Target, a DoxX family protein from Cytophagales: MNTQHINSLIQRATWFNRISLFVVYFWFGFLKIIGTSPAEGLVAKLFDETLAGFMPIEVFLPAFGVFECALGLFWLSPRLTRIAFWGMCFHMFSTFLPMALLEGDTWQSFMTLTLTGQYIVKNLVLIGASWFVYQLYYQTNPEPESTQELESERQYANA

Starting binder, a 92-residue minibinder: SELEEVVDEPLRVLAIIQLIALIQLAITIAQQAQEQDDDDDDDDDDDDDKGGKDGAAAFMTFVLLFLSINNFYNILVLIEIRDVLRRERRRR

In silico complex, binder last:
């Protein structure tokens, strides 16, 4: 009745959001792999502040792109919802925190400020959509104690 | 009732995100208009190396617009769930 209507609405909404998250993340990641990412300038600045002495940017950008593609693909599997959500949180943290360290670039020009703002808002909407899916997925598929027990038994058996 | 509590918090968060996204979209459109005026002042031949920047700006604008629409859809879904749950509680 009303429960079936709510479950149907949640199912449609979460799948729409899973596809949206996949398209965006896979597309951004693919562009980083082939070297045509629109955000290469900002990512290069973040890399220069953190990892420049450790590895070449030509290795970092494709590796980061592969990570983004994988996150996008994880959203297409409902079983991977937990991993996909926390992976996105890590991705957002890894890009947001160093961005605050670039305070000189953030405030020096209208173009620089607008690019930083676009990145921040894009990330906010993406994390909001991922949280929407995460919350609603677990309302229709609650984490039962049996699931936690199965994971404990597997760890015990493997140990 | 637990579903109602789960819906109220995301609804507030997504509403704030929607407002921020609309503001950023307006800024992005203004920035693109400013860049286009600069290109119009250049009566040069097709020797501009800025072609990649135009594509990147258009791509980012499209992504922001798509995500704004997606966020608005998510807000509508949460409102419908909340309305259904409130009607169900009144019947009890």
């Amino acid at each position: 009745m009303n429960t079936q209507h709510i479950n149907s609405l949640i199912q449609r909404a979460t799948w729409f959001n899973r596809i949206s998250l996949f398209v965006v993340y896979f597309w951004f990641g693919f562009l980083k792999i082939i070297g045509t990412s629109p955000a290469e300038g900002l990512v290069a600045k973040l890399f220069d502040e953190t990892l420049a002495g450790f590895m070449p940017i030509e290795v970092f950008l494709p590796a980061f792109g592969v990570f983004e593609c994988a996150l996008g693909l994880f959203w297409l599997s409902p079983r991977l919802t937990r991993i996909a959500f926390w992976g996105m949180c890590f991705h957002m943290f890894s890009t947001f925190l160093p961005m605050a360290l670039l305070e000189g670039d953030t405030w020096q020009s209208f173009m620089t400020l607008t690019l930083t703002g676009q990145y921040i808002v894009k990330n906010l909407v993406l994390i909001g959509a991922s949280w929407f899916v995460y919350q609603l997925y677990y309302q229709t598929n609650p984490e039962p104690e049996s699931t936690q027990e199965l994971e404990s038994e597997r760890q015990y058996a493997n140990a | 009732s637990e579903l109602e509590e789960v819906v109220d918090e995301p609804l507030r968060v997504l509403a704030i995100i929607q407002l921020i996204a609309l503001i950023q979209l307006a800024i992005t459109i203004a920035q693109q208009a400013q860049e286009q005026d600069d290109d119009d002042d250049d009566d040069d031949d097709d020797d501009d190396d800025k072609g990649g920047k135009d594509g990147a700006a258009a791509f980012m604008t499209f992504v922001l617009l798509f995500l704004s629409i997606n966020n608005f859809y998510n807000i509508l879904v949460l409102i419908e769930i909340r309305d259904v749950l409130r009607r169900e509680r009144r019947r009890r």

The site is a largely helical, hydrophobic surface. The binder's first helix lies along target residues from F110 to Q139, while its second runs from the loop at P38 past F28 and N17 to N2, also touching K122 and F132. All structures and outcomes here are computed, and none comes from an experiment. Each candidate is built on, and compared with, the best design so far, called the reference. Substitutions always refer to the binder.

## Candidate 1: Q24Y, A56W, N74Q

In the starting binder, Q24 rests against target G117, Q118 and V121, A56 touches P38, and N74 hydrogen-bonds to N17 beside F132. The candidate ranks lower. Y24 adds a backbone hydrogen bond at target T114, W56 reaches L115 and Q74 reaches A129, but binder N70 loses its bond to S20. The longer Q74 may disturb this polar patch.

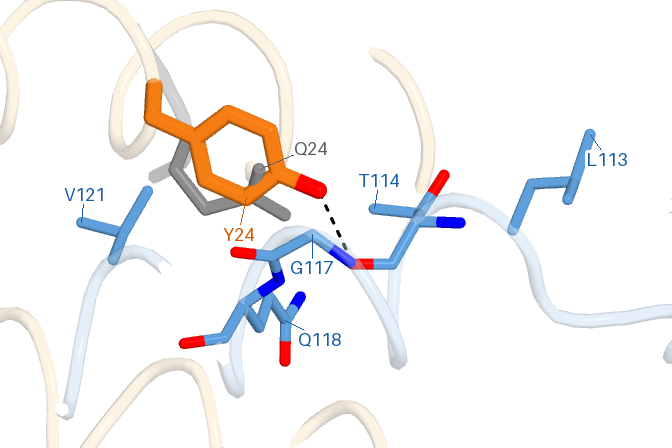
Q24Y near target T114, G117, Q118 and V121, with the old side chain gray, the new one orange and target residues blue. Here and below, any dashes link polar atoms that lie close in one sampled model; the text follows the consensus of the predictions, so the two can differ.

## Candidate 2: E80W, E88V, R91V

E80 and E88 hydrogen-bond to target H5 and N2, respectively, while R91 has no stable partner. The set is predicted to be damaging. W80 still lies against L9 and V88 against N2, but both bonds disappear. This end may prefer some polar character, although no single substitution can be blamed.

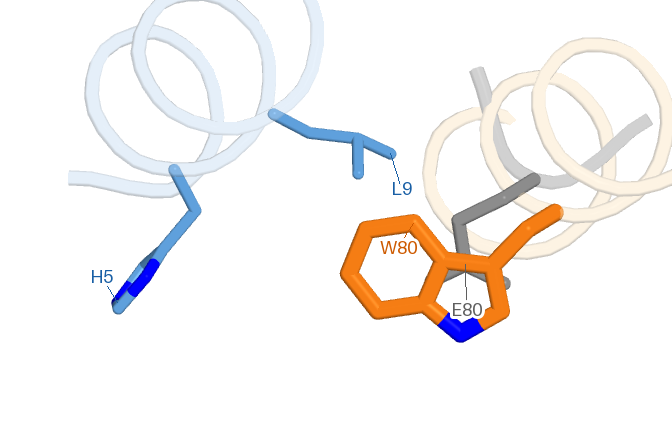
E80W beside target H5 and L9.

## Candidate 3: A21F, F59L, E80R

A21 grazes target V121 and V125, F59 nestles among W27, F28, L31 and P38, and E80 bonds to H5. This candidate is predicted to bind worse. It cannot be placed reliably on the target, so its contacts offer no explanation. Loss of the ring at 59 and crowding at 21 are both plausible.

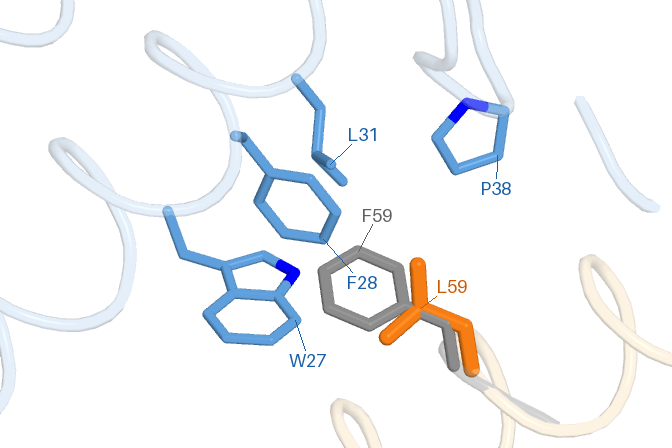
F59L with target W27, F28, L31 and P38.

## Candidate 4: N74D, V84I

N74 bonds to target N17, and V84 touches N2 and I6. Both substitutions are predicted to be tolerated, and the reference stands. D74 keeps the bond and the F132 contact, probably because aspartate matches asparagine in length. I84 also reaches H5, without evident benefit.

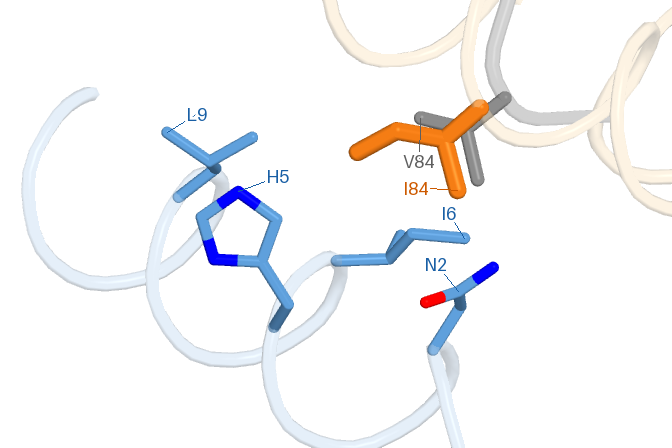
V84I among target N2, H5, I6 and L9.

## Candidate 5: V6P, F66D, V77L

V6 touches target Q139, F66 covers S20 and V24, and V77 sits among L9, A13 and F132. The candidate ranks far lower, and no dependable arrangement of the complex emerges. Proline may distort the first helix, and aspartate would put a charge against a mostly nonpolar surface, but the three effects cannot be separated.

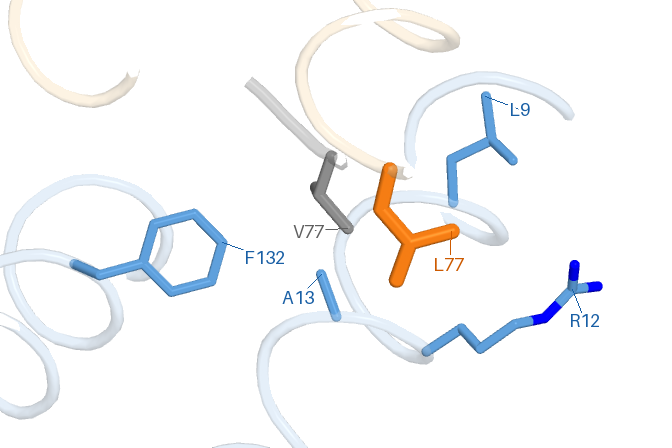
V77L with target L9, R12, A13 and F132.

## Candidate 6: F66L, R91Q

F66 lies over target S20 and V24, whereas R91 makes no lasting contact. The ranking is essentially unchanged. Neither new residue engages the target consistently, while binder I20 and M60 gain contacts. The ring at 66 thus seems dispensable, at least when its replacement is hydrophobic.

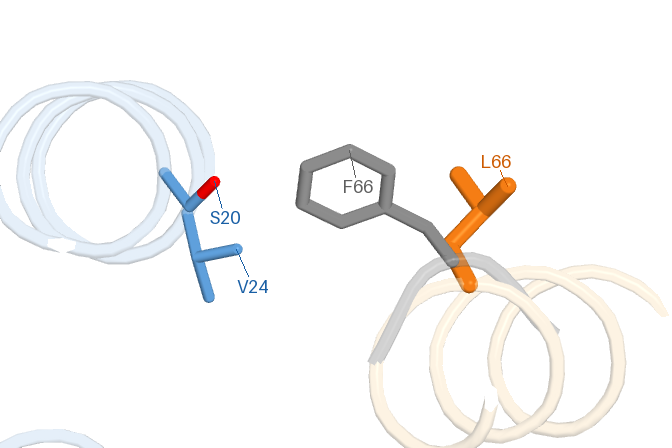
F66L beside target S20 and V24.

## Candidate 7: E2H, P10L

E2 has no regular partner, and P10 touches target W131. The pair is predicted to be strongly advantageous, and this candidate becomes the reference. H2 hydrogen-bonds to Q139, while L10 spans W131, F132 and L136. Leucine probably fills this hydrophobic patch better, and it restores a backbone NH that could steady the helix.

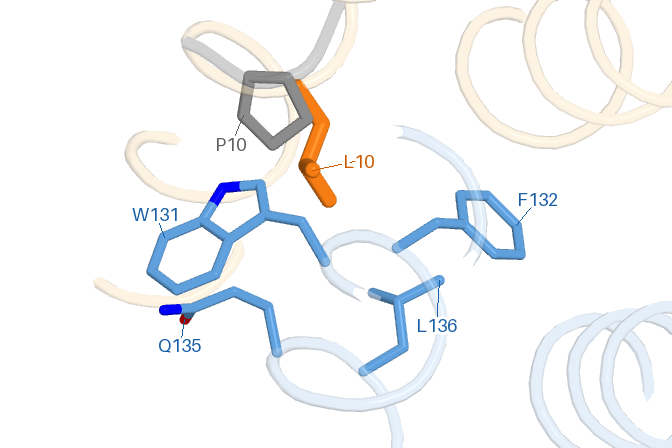
P10L against target W131, F132, Q135 and L136.

## Candidate 8: A56D, L65Q

A56 touches target P38, and L65 has no settled contact. Predicted binding stays about level. D56 still touches only P38 and Q65 finds no partner, suggesting that both positions are exposed enough for polar side chains.

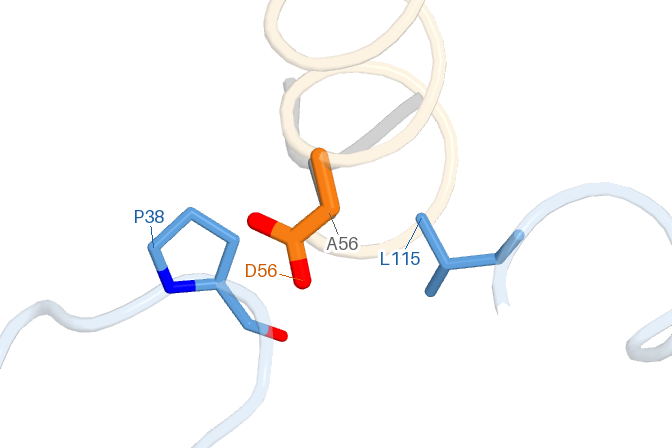
A56D near target P38 and L115.

## Candidate 9: A56E, V84Q

A56 meets target P38, while V84 meets N2 and I6. The changes are predicted to be tolerated but are not kept. E56 extends to A39 and L115 and bonds to Y119. Q84 shifts from N2 to H5, and binder E80 and E88 lose their hydrogen bonds. Either gains and losses cancel, or these peripheral bonds matter little.

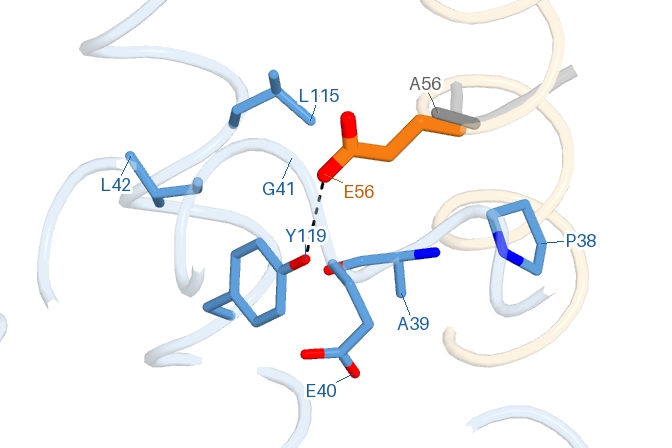
A56E with target P38, A39, L115 and Y119.

## Candidate 10: L67F, N70G, E88A

L67 contacts target K122, V125 and L126; N70 bonds to N17 and S20 beside F16; and E88 bonds to N2. Together the substitutions are predicted to weaken binding. F67 trades K122 for S20, L21 and V24, while G70 and A88 scarcely reach the target. Glycine removes central hydrogen bonds and tends to loosen helices, making it a likely contributor.

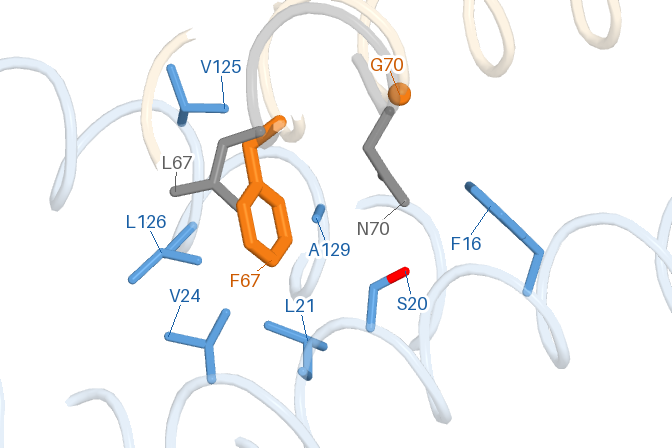
L67F and N70G among target F16, S20, L21, V24, V125 and L126.

## Candidate 11: H2E, K53E, V84Q

H2 bonds to target Q139, K53 has no consistent contact, and V84 touches N2 and I6. The candidate ranks about even with the reference. The restored E2 only brushes Q139, E53 remains free, and Q84 again moves toward H5. Since reverting position 2 costs little here, P10L probably supplies most of the gain in candidate 7.

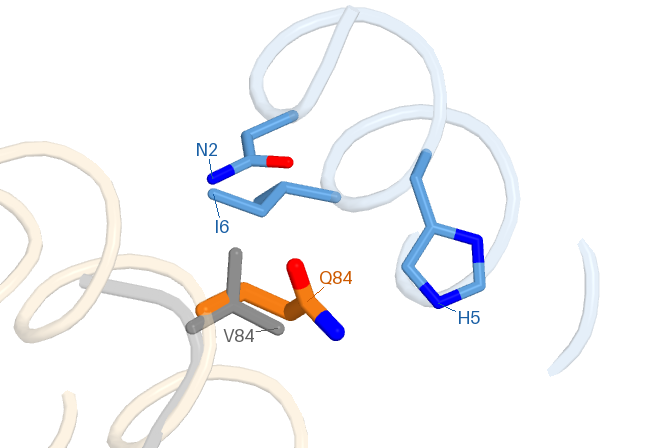
V84Q beside target N2, H5 and I6.

## Candidate 12: I17V, N74M, E88D

Binder I17 contacts target L124 and V125, N74 bonds to target N17, and E88 bonds to N2. The combination is predicted to be damaging. V17 loses L124, D88 disengages, and M74 reaches A129 but gives up the hydrogen bond. As with Q74, the bond from binder N70 to S20 also vanishes, suggesting that position 74 suits a short polar residue.

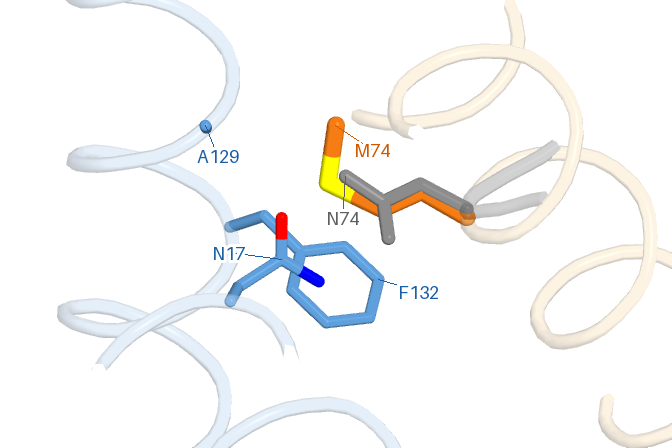
N74M with target N17, A129 and F132.

## Candidate 13: L10I, F59V, N70Y

L10 covers target W131, F132 and L136, F59 occupies the patch around W27 and F28, and N70 bridges N17 and S20. This design ranks lower. I10 retains the leucine's partners, but V59 loses steady contact, and binder A56 and M60 slip off P38 and F28. Y70 reaches V125 and A129 yet bonds only to N17. The vacated patch at 59 and the lost S20 bond are the likelier causes.

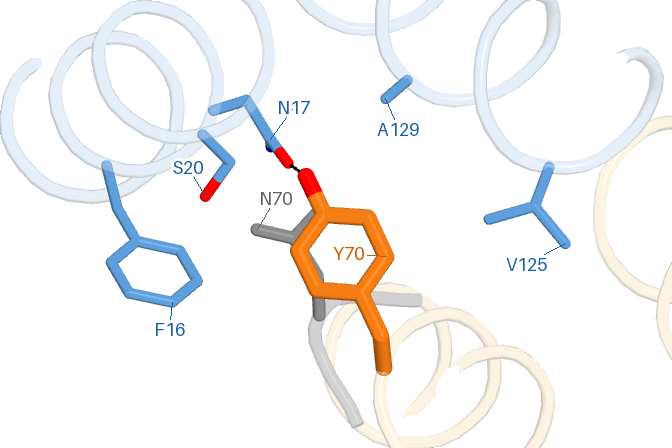
N70Y among target F16, N17, S20, V125 and A129.

## Candidate 14: T28S, A56M, A57S

T28 touches target T114 and bonds to Q118, A56 touches P38, and A57 grazes Q118. No appreciable change in binding is predicted. S28 preserves the bond, presumably through its hydroxyl, M56 adds L115, and S57 stays marginal. Extra hydrophobic contact at this edge seems to bring little.

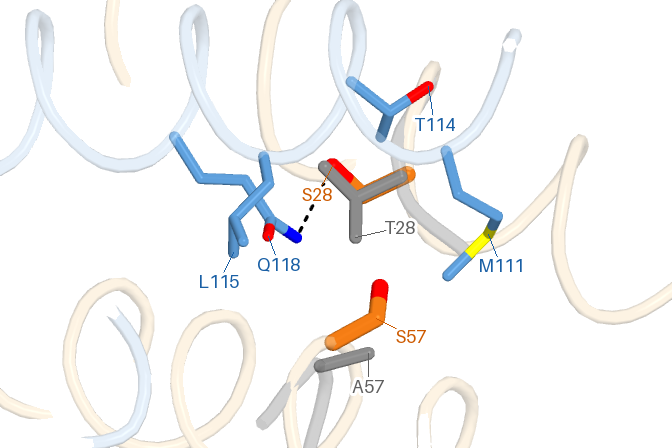
T28S and A57S near target M111, T114, L115 and Q118.

## Candidate 15: Q31E, E88M

Q31 lies against target F110 and bonds to T114, while E88 bonds to N2. The pair is predicted to be tolerated, leaving the reference in place. E31 keeps the T114 bond, whereas M88 merely touches N2, further evidence that the bond at 88 is optional.

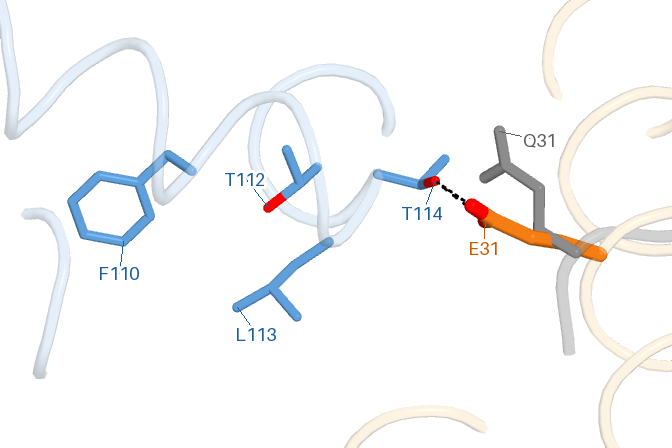
Q31E with target F110, T112, L113 and T114.

## Candidate 16: L14H, A56D, A57V

L14 rests on target G128, A56 touches P38, and A57 only skims Q118. The candidate is predicted to bind better and becomes the reference. H14 lies against F132, D56 adds L115 and a bond to the A39 backbone, and the V57 backbone bonds to Q118. Binder M60 and L64 gain contacts nearby, although T28 loses its Q118 bond. A56D brings no gain in candidate 8, so the benefit may stem from H14, V57 or the combination.

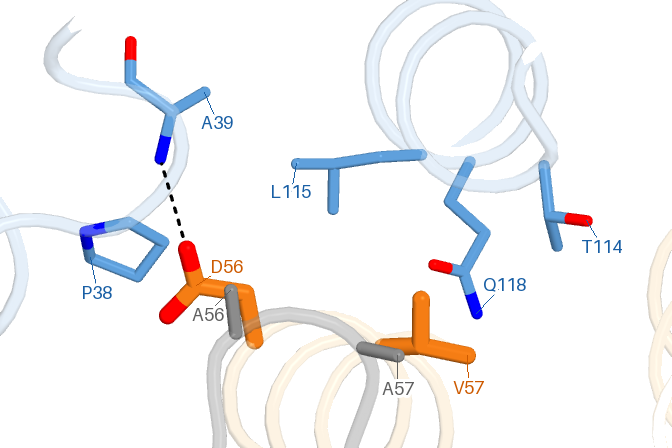
A56D and A57V with target P38, A39, T114, L115 and Q118.

## The resulting design and its interface

Candidate 16 is the best design overall, carrying E2H, P10L, L14H, A56D and A57V. It ranks far above the starting binder, and its interface is predicted with confidence.

Final sequence: SHLEEVVDELLRVHAIIQLIALIQLAITIAQQAQEQDDDDDDDDDDDDDKGGKDGDVAFMTFVLLFLSINNFYNILVLIEIRDVLRRERRRR

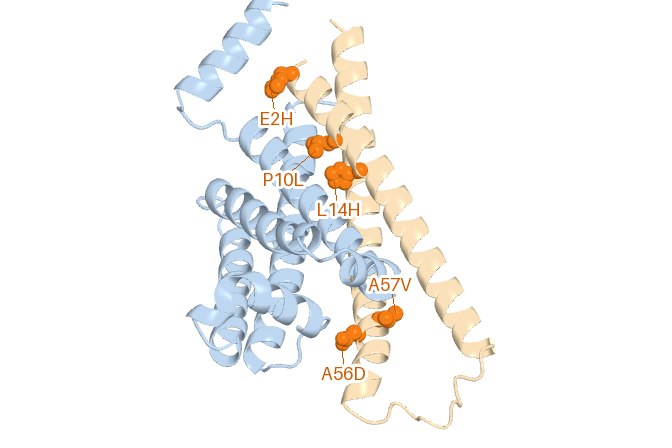
The final complex, with the target pale blue, the binder pale orange and side chains that differ from the start as orange spheres.

The predictions favor hydrophobic packing along both helices around a small polar center. On the first helix, they favor leucine at 10 against target W131, F132 and L136, with H14 alongside in the best design. On the second, they favor the aromatic F59 against W27 and F28, while M60, L64 and L67 cover the surface from Q118 to L126. Between these patches, they favor asparagine at 70 and asparagine or aspartate at 74, hydrogen-bonding to target N17 and, from 70, to S20. Positions 56, 84 and 88 accept varied chemistry.

Lower-ranked candidates suggest avoiding smaller side chains at 59, glycine or tyrosine at 70, longer residues at 74, a charge at 66 and proline in the first helix. Each of these warnings is tentative, because the substitutions behind it occur only in combination with others.